Scientist: The target is the addiction module antidote protein from Alloscardovia omnicolens.

Target sequence: MTNEKVKLIDWNPVDYLDDEETIASYLNEAAQRENPQILLSALGDVARAYGMGKVAKSAHVNRESLYKSLSENGHPSYETVKNVLKALGFTIHIKQIETK

Starting nanobody, numbered sequentially along the chain: QVQLVESGGGLVQPGGSLRLSCAASGFTFNNYVMYWVRQAPGKGPEWLSHMNLTNGKTKYTDSVKGRFTISRDNAKNTLYLQMNSLKPDDTAVYYCVAIEFLPGGPPYWGQGTQVTVSS

Structure prediction before any mutation:
């Protein structure tokens, strides 16, 4: 099998994160997953859509540190995550987990 | 597992219409985005339209906006692409693609259906 379909796989969902409702849904679903790295990756995707440099300045972090923090291997502080969300125009809303 | 089967392709004259179907199975879902993608001979794949299955929100690329309509039938787990005002440039293999709307989710592809627009 050739790599032709790999090119399609390489398209970034960032190209389709172009409205607030879609972005909010993307971030909220990522935040619900047990693996916390999923939210970091999702934040990275949204930050790239907005412009990483702009997000870094607004969140008061170094641009290179932000790239690392929002990767699948990142370990940002809660403060960093909160500031990035705020820079993107989002906040955290705590919801009680519903029992089955 | 997720399986997607496209149908409804064929030969049609310019200006004609076709409706493609994508029968989905192997998932109960509200966190997938489904896409119609086409690939013309010798060209790379082109995203045409997508629908977020959770909220029904749709998007179209500019080249098909106004001519193509994505829709679904939840009872049949089927996604549709209504294609009107077809042009020779629309000739391609059309694929249905399902992607979990999360980072790193793998895409699931159908086998494709051929659409040929020619006089």
């Amino acid at each position: 099998m050739t790599n032709e379909k790999v090119k399609l796989i390489d398209w970034n969902p960032v190209d389709y994160l172009d409205d607030e409702e879609t972005i909010a849904s993307y971030l909220n679903e990522a935040a619900q997953r047990e693996n916390p790295q999923i939210l970091l990756s999702a934040l990275g995707d949204v930050a790239r859509a907005y412009g990483m440099g702009k997000v870094a300045k607004s969140a008061h972090v170094n641009r290179e540190s932000l790239y690392k923090s929002l990767s699948e291997n990142g370990h940002p502080s809660y403060e960093t995550v909160k500031n990035v969300l705020k820079a993107l125009g989002f906040t955290i809303h705590i919801k009680q987990i519903e029992t089955k | 597992q997720v399986q997607l089967v496209e149908s409804g392709g064929g030969l049609v004259q310019p200006g004609g219409s076709l409706r493609l179907s994508c029968a989905a199975s192997g998932f109960t879902f509200n966190n997938y985005v489904m896409y119609w993608v086409r690939q013309a001979p010798g060209k790379g794949p082109e995203w045409l339209s997508h629908m977020n299955l959770t909220n029904g929100k749709t998007k179209y690329t500019d080249s098909v906006k106004g001519r193509f309509t994505i829709s679904r039938d939840n009872a049949k787990n089927t996604l549709y692409l209504q294609m009107n005002s077809l042009k020779p440039d629309d000739t391609a293999v059309y694929y249905c693609v399902a992607i979990e709307f999360l980072p790193g989710g793998p895409p699931y592809w159908g086998q494709g259906t051929q659409v040929t627009v020619s006089s």

Colleague: All structures and binding effects here are computational predictions, not experimental measurements.

Scientist: What happens when we change the binder's leucine 102 to phenylalanine, in CDR3?

Colleague: The replacement is predicted to impair binding severely. Leucine rests against the target's Glu29, Ala30 and Arg33, whereas the variant has no reliable docked position. A rigid aromatic ring may be too bulky for that spot. The starting design remains the incumbent.

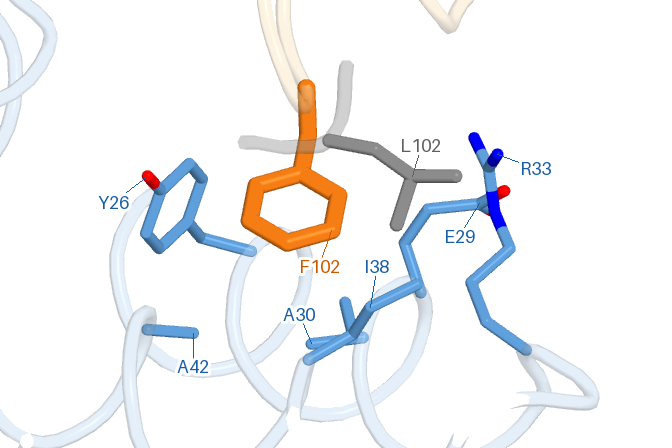
Leucine 102 to phenylalanine, with the old side chain gray, the new one orange and target residues, including Glu29, Ala30 and Arg33, blue. The close-ups each come from a single predicted structure, whose polar contacts are dashed; the text follows the consensus of the predictions, so the two can differ.

Scientist: What about phenylalanine 29 to threonine in CDR1, together with threonine 54 to isoleucine in CDR2?

Colleague: Predicted binding is improved, and this variant becomes the incumbent. Neither original residue makes a lasting contact. Now Thr29 grazes the target's Glu29, while Ile54 lies against its Glu21, Thr22 and Ser25. The binder's Asn31 and Asn55 gain hydrogen bonds to Ser25 and Asp19 respectively, although its Glu100 comes near the like-charged Glu29. Isoleucine plausibly supplies useful nonpolar surface, but this pair alone cannot assign the credit.

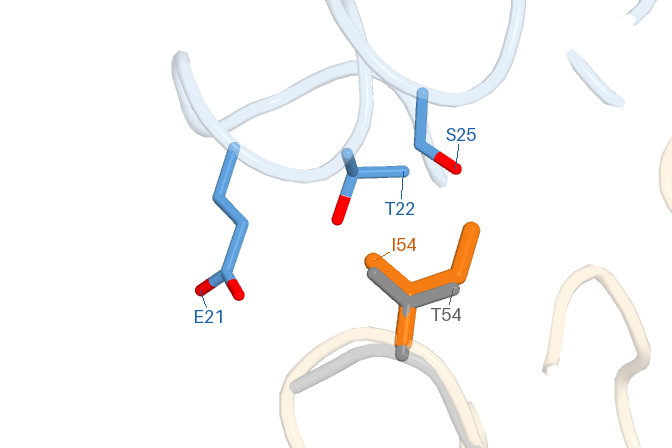
Threonine 54 to isoleucine beside target Glu21, Thr22 and Ser25, with the old binder laid onto the new pose.

Scientist: And proline 106 to arginine, in CDR3?

Colleague: That is predicted to be helpful, so Arg106 is carried forward. Neither side chain holds a steady contact with the target. Elsewhere, the binder's Asn31 settles against the target's Ser25 and hydrogen-bonds to its backbone. The effect seems indirect, perhaps through a changed loop shape.

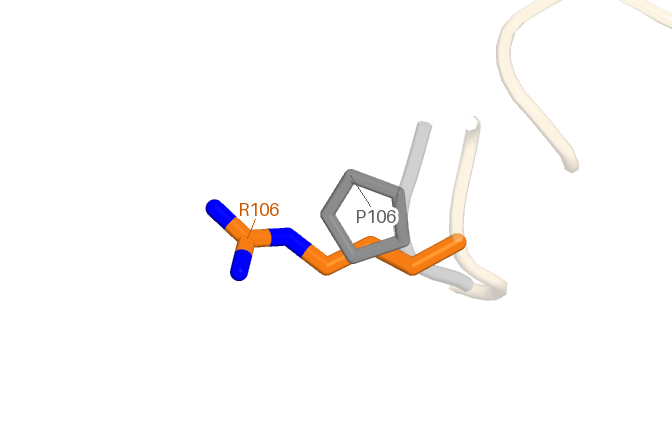
Proline 106 to arginine, with no target residue near enough to draw.

Scientist: Back in CDR2, how does isoleucine 54 to histidine fare?

Colleague: It is predicted to destabilize the complex, so the incumbent stays. Histidine reaches the target's Ser25 but gives up Glu21 and Thr22. The binder's Asn31 loses its hold on Ser25, and a salt bridge gained between binder Lys57 and target Asp19 does not compensate. A flat, polar ring probably fits this patch less well.

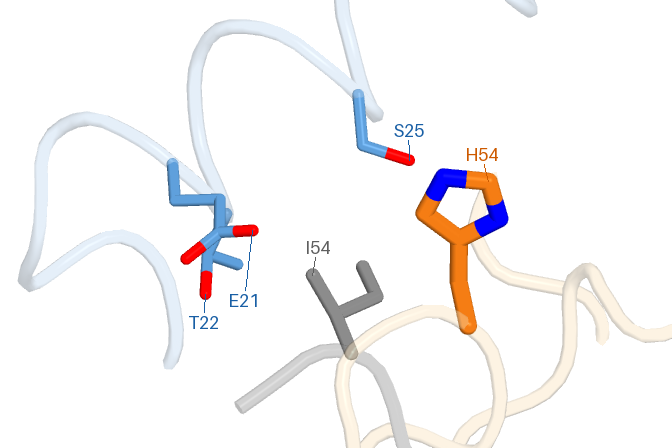
Isoleucine 54 to histidine near target Glu21, Thr22 and Ser25.

Scientist: Suppose we take isoleucine 54 to threonine, its original identity?

Colleague: Predicted binding is reduced, and Ile54 is retained. Threonine only brushes the target's Ser25. Again the binder's Lys57 pairs with Asp19 while its Asn31 lets go of Ser25. Both side chains branch near the backbone, so this isolated reversal suggests that isoleucine's longer, nonpolar reach matters.

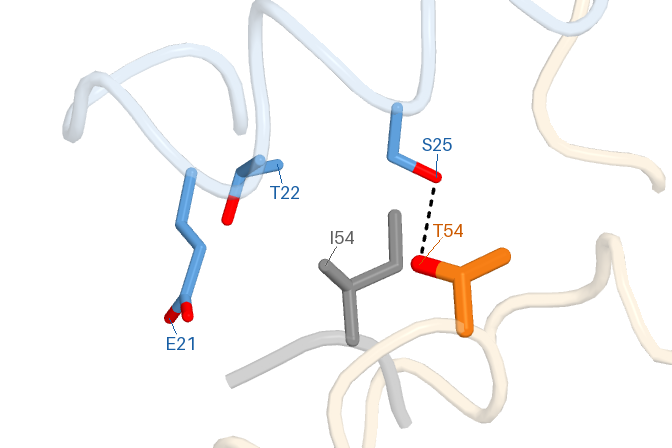
Isoleucine 54 to threonine alongside target Glu21, Thr22 and Ser25.

Scientist: What comes of tyrosine 35 to phenylalanine in CDR1, with phenylalanine 101 to glycine in CDR3?

Colleague: The pair is predicted to be very harmful and is dropped. Phe35 touches the target's Trp11 but lacks the hydroxyl for tyrosine's hydrogen bond to Tyr16. Phe101 sits among the target's Trp11, Pro13, Tyr16, Leu17, Thr22 and Tyr26, whereas glycine only skims Tyr16 and Tyr26. The binder shifts, and its Asn31 leaves Ser25. Emptying that largely hydrophobic site is a likely cost, though either replacement could contribute.

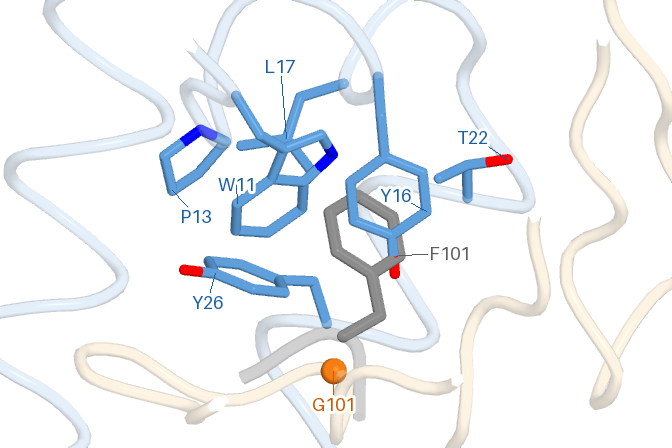
Phenylalanine 101 to glycine among target Trp11, Pro13, Tyr16, Leu17, Thr22 and Tyr26.

Scientist: How about histidine 50 to tyrosine plus isoleucine 54 to phenylalanine, both in CDR2?

Colleague: Together they are predicted to impair binding, and neither is kept. Tyr50 leans on the target's Tyr16, as histidine does. Phe54 trades the target's Glu21 and Thr22 for Glu29 while still touching Ser25, and the binder's Asn31 again loses Ser25. The resemblance to His54 suggests that rings sit poorly here, although Tyr50 may share the blame.

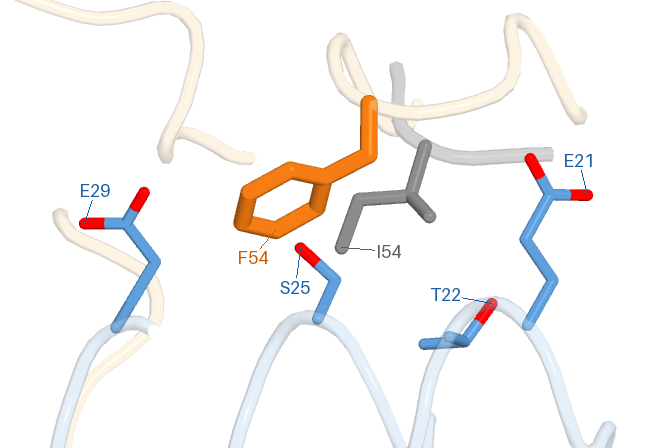
Isoleucine 54 to phenylalanine with target Glu21, Thr22, Ser25 and Glu29.

Scientist: And asparagine 31 to leucine in CDR1, combined with isoleucine 54 to valine?

Colleague: This variant is predicted to destabilize the complex, leaving the incumbent in place. Leu31 still lies against the target's Ser25 and Glu29, but its side chain cannot make asparagine's hydrogen bonds to Ser25. The shorter Val54 keeps Glu21 and Thr22 and loses Ser25. Both replacements loosen contact with the same serine, which may explain the result.

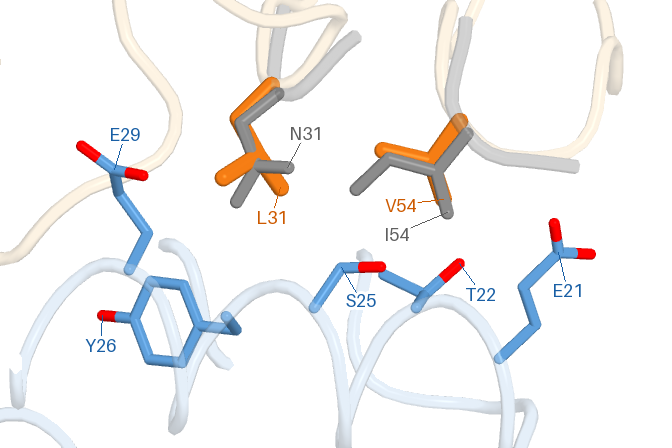
Asparagine 31 to leucine and isoleucine 54 to valine near target Glu21, Thr22, Ser25 and Glu29.

Scientist: What does proline 103 to glycine do in CDR3?

Colleague: It is predicted to improve binding, giving a new incumbent. Proline touches the target's Tyr26, Ile38, Ser41 and Ala42, and glycine keeps none of these steadily. However, the binder's Thr29 now rests on Glu29, its Asn30 hydrogen-bonds to Ser25, and its Tyr35 hydrogen-bonds to Trp11. Binder Asn31 loses its packing and backbone bond with Ser25, and Phe101 leaves Pro13. A more flexible loop may let the rest of the binder seat better.

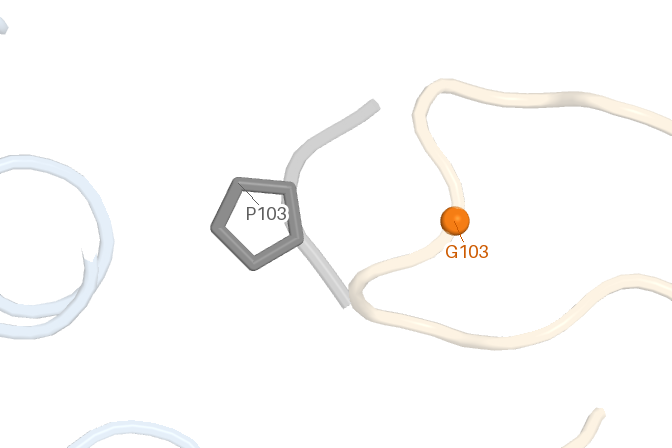
Proline 103 to glycine, with the old binder laid onto the new pose and no target residue within drawing range.

Scientist: What about isoleucine 54 to methionine with phenylalanine 101 to tyrosine?

Colleague: Predicted binding is sharply reduced, so both are discarded. In the incumbent, Ile54 covers the target's Glu21, Thr22 and Ser25, and Phe101 nestles among Trp11, Tyr16, Leu17, Thr22 and Tyr26. The variant yields no dependable pose. An added hydroxyl might be hard to bury, or methionine might fit badly, but the two cannot be separated.

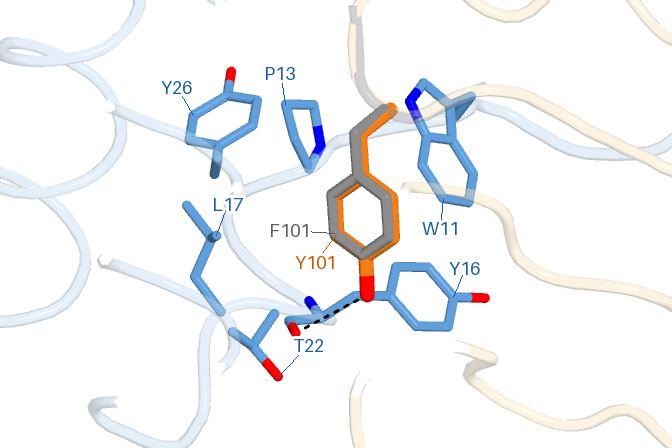
Phenylalanine 101 to tyrosine amid target Trp11, Tyr16, Leu17, Thr22 and Tyr26.

Scientist: In CDR1, what follows from threonine 29 to leucine and valine 33 to phenylalanine?

Colleague: They are predicted to destabilize the complex greatly, and the incumbent holds. Thr29 touches and hydrogen-bonds to the target's Glu29, while leucine, lacking a hydroxyl, makes no stable contact. Phe33 meets the target's Tyr16 just as valine does. The binder's Asn30 and Asn31 lose their bonds to Ser25, and Asn31 leaves Glu29. Either replacement could be disturbing this polar network.

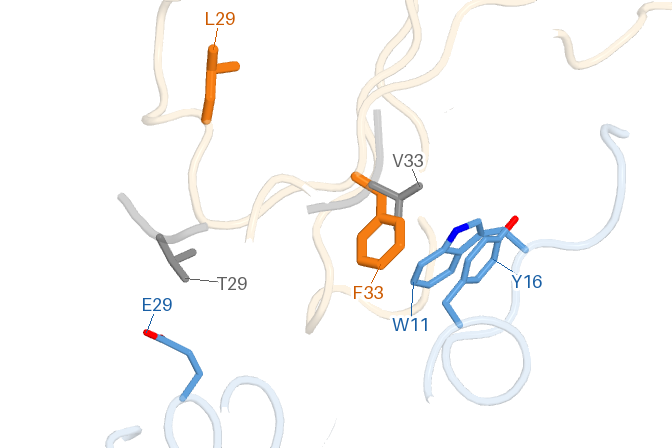
Valine 33 to phenylalanine and threonine 29 to leucine with target Trp11, Tyr16 and Glu29.

Scientist: How does leucine 102 to tyrosine turn out?

Colleague: It is predicted to be highly harmful, so Leu102 stays. Leucine at this stage fits among the target's Tyr26, Glu29, Ala30, Arg33 and Ile38, but with tyrosine the complex cannot be modelled with confidence. As with phenylalanine, the ring is probably the wrong shape.

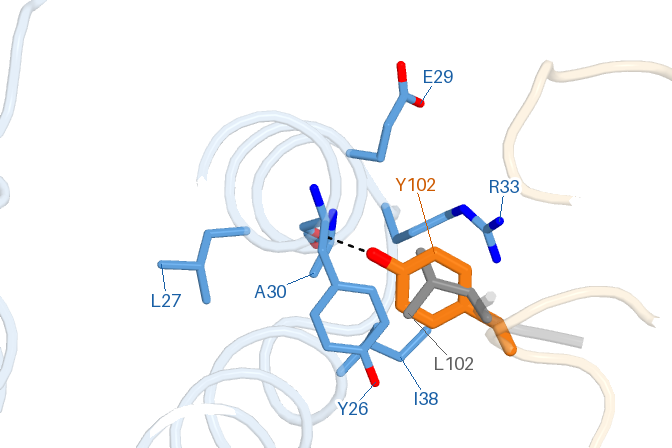
Leucine 102 to tyrosine facing target Tyr26, Glu29, Ala30, Arg33 and Ile38.

Scientist: And isoleucine 54 to valine alongside leucine 102 to isoleucine?

Colleague: Predicted binding is reduced, and the pair is not adopted. Val54 keeps isoleucine's target partners this time, while Ile102 keeps all of leucine's except Ile38. The binder's Asn30 loses its bond to Ser25, its Asn31 moves from Glu29 toward Ser25, and its Phe101 leaves Leu17. Small changes of shape seem to spread across the interface, though neither replacement is isolated.

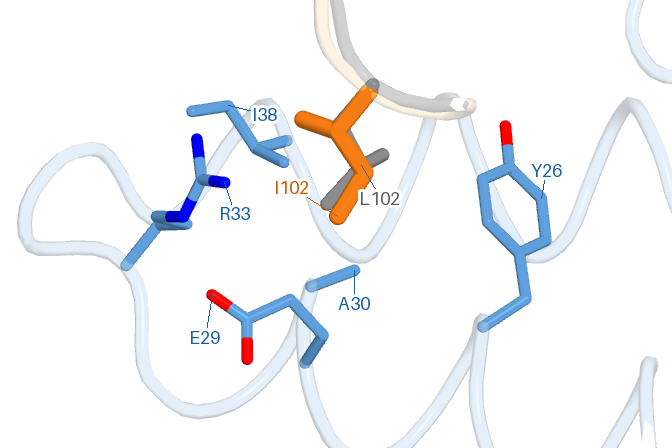
Leucine 102 to isoleucine beside target Tyr26, Glu29, Ala30, Arg33 and Ile38.

Scientist: What of isoleucine 99 to lysine with leucine 102 to tryptophan, both in CDR3?

Colleague: The combination is predicted to impair binding drastically and is set aside. Ile99 lies on the target's Trp11 and Leu102 reaches from Tyr26 to Ile38, whereas the variant finds no credible placement. Tryptophan fits the pattern of the other rings at 102, but putting a charge into the hydrophobic contact at 99 could also hurt.

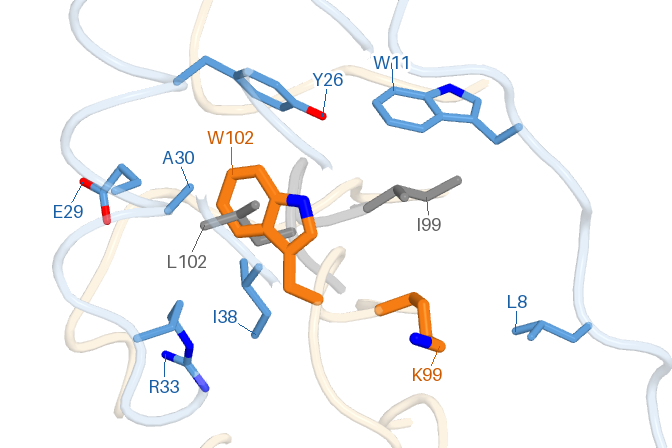
Leucine 102 to tryptophan and isoleucine 99 to lysine near target Trp11, Tyr26, Arg33 and Ile38.

Scientist: Suppose we change asparagine 31 to proline in CDR1 and asparagine 55 to arginine in CDR2?

Colleague: Predicted binding is greatly reduced, so both asparagines remain. Asn31 hydrogen-bonds to the target's Ser25 and touches Glu29, and Asn55 hydrogen-bonds to Asp19 and Thr22. The variant's pose is too uncertain to read. Proline cannot donate a hydrogen bond, and arginine may be too long despite the acidic neighbors, but these are only possibilities.

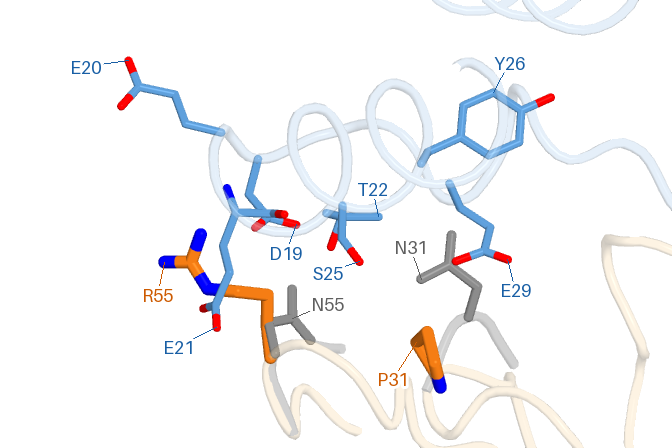
Asparagine 55 to arginine and asparagine 31 to proline near target Asp19, Thr22, Ser25 and Glu29, with the variant laid onto the earlier design's pose.

Scientist: What happens with tyrosine 35 to proline on its own?

Colleague: It is predicted to be harmful, and Tyr35 is kept. Tyrosine's hydrogen bonds to the target's Trp11 and Tyr16 disappear, and proline offers no steady contact in exchange. The binder's Val33 picks up Trp11, and its framework Val37 and Trp109 pick up Leu8, but Phe101 loses Leu17. The new packing apparently cannot replace tyrosine's polar links.

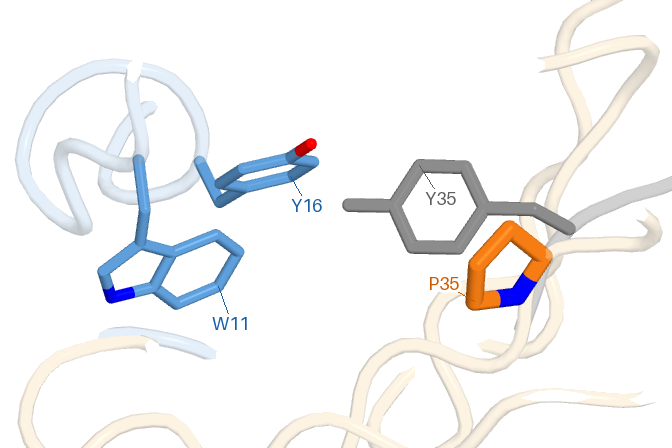
Tyrosine 35 to proline next to target Trp11 and Tyr16.

Scientist: How about threonine 29 to serine together with phenylalanine 101 to leucine?

Colleague: Predicted binding is essentially unchanged, so the incumbent stands. Ser29 still touches the target's Glu29, without the hydrogen bond. Leu101 keeps Trp11, Tyr16 and Tyr26, adds Pro13, and gives up Leu17 and Thr22. The binder's Trp109 also leaves Val6. In this pairing at least, a sizable nonpolar side chain seems to suffice at 101 without being aromatic.

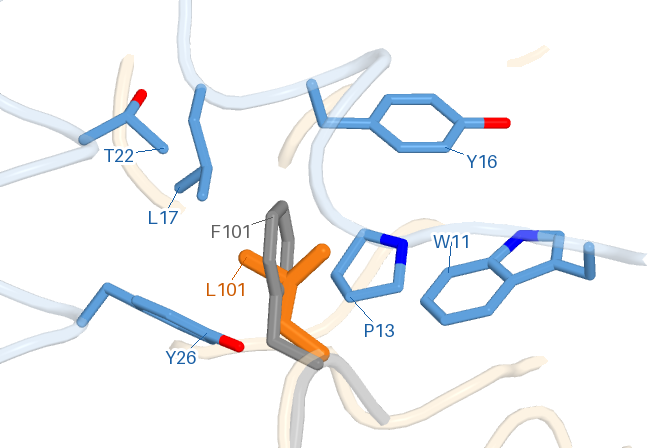
Phenylalanine 101 to leucine among target Trp11, Pro13, Tyr16, Leu17, Thr22 and Tyr26.

Scientist: And leucine 102 to methionine?

Colleague: That is predicted to destabilize the complex markedly, and it is not kept. Methionine retains the target's Tyr26, Glu29, Ala30 and Arg33 but misses Ile38. The binder's Asn30 loses Ser25, its Asn31 trades Glu29 for a bond to Ser25's backbone, and its Trp109 slides from Val6 to Leu8. These shifts hardly explain so large an effect, though leucine's particular shape appears to matter.

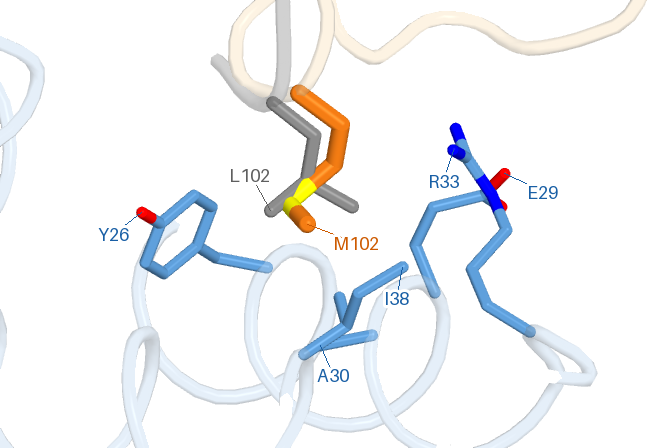
Leucine 102 to methionine with target Tyr26, Glu29, Ala30, Arg33 and Ile38.

Scientist: What about asparagine 30 to glutamine in CDR1, plus isoleucine 54 to leucine?

Colleague: The pair is predicted to be very harmful, and the incumbent stays. Asn30 hydrogen-bonds to the target's Ser25, and Ile54 rests on Glu21, Thr22 and Ser25, but the variant has no trustworthy pose. Both replacements preserve chemistry while altering length or branching, so the geometry around Ser25 may be exacting. Which matters more is unresolved.

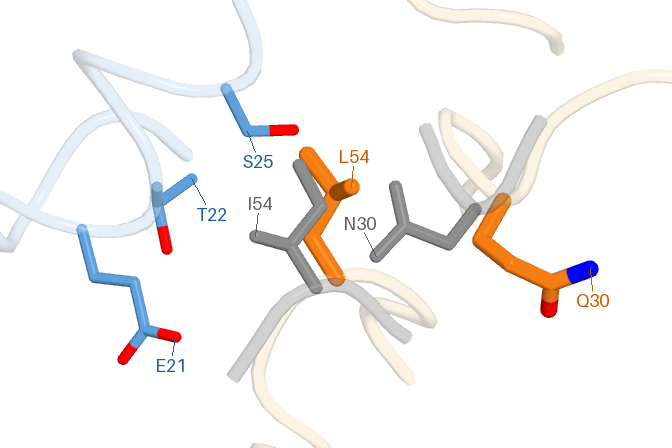
Isoleucine 54 to leucine and asparagine 30 to glutamine near target Glu21, Thr22 and Ser25.

Scientist: Which design comes out best overall?

Colleague: The one carrying phenylalanine 29 to threonine, threonine 54 to isoleucine, proline 103 to glycine and proline 106 to arginine. Its predicted binding is greatly improved over the start, and its interface is modelled with confidence.

Final sequence: QVQLVESGGGLVQPGGSLRLSCAASGFTTNNYVMYWVRQAPGKGPEWLSHMNLINGKTKYTDSVKGRFTISRDNAKNTLYLQMNSLKPDDTAVYYCVAIEFLGGGRPYWGQGTQVTVSS

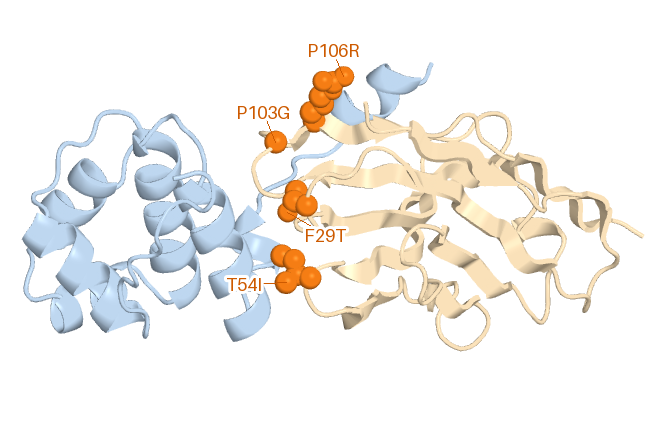
The whole final complex, with the target pale blue, the binder pale orange and side chains that differ from the start as orange spheres.

Scientist: So what does this target want from a binder?

Colleague: The predictions favor well-fitted hydrophobic side chains bordered by hydrogen bonds. In the binder's CDR3, that means Ile99 on the target's Trp11, phenylalanine or possibly leucine at 101 among Trp11, Tyr16 and Tyr26, and specifically leucine at 102, reaching Ile38. Glycine at 103 and arginine at 106 are preferred to proline, apparently for indirect reasons. In CDR2, isoleucine at 54 best suits the target's Glu21, Thr22 and Ser25.

Around that core, the predictions favor keeping the binder's small polar residues: Thr29 for the target's Glu29, Asn30 and Asn31 for Ser25, and Asn55 for Asp19 and Thr22, though these are only changed in pairs. The binder's Tyr35 supplies hydrogen bonds to Trp11 and Tyr16. The predictions argue against rings or methionine at 102, polar or aromatic replacements at 54, proline at 35 and, less certainly, stripping away the side chain at 101.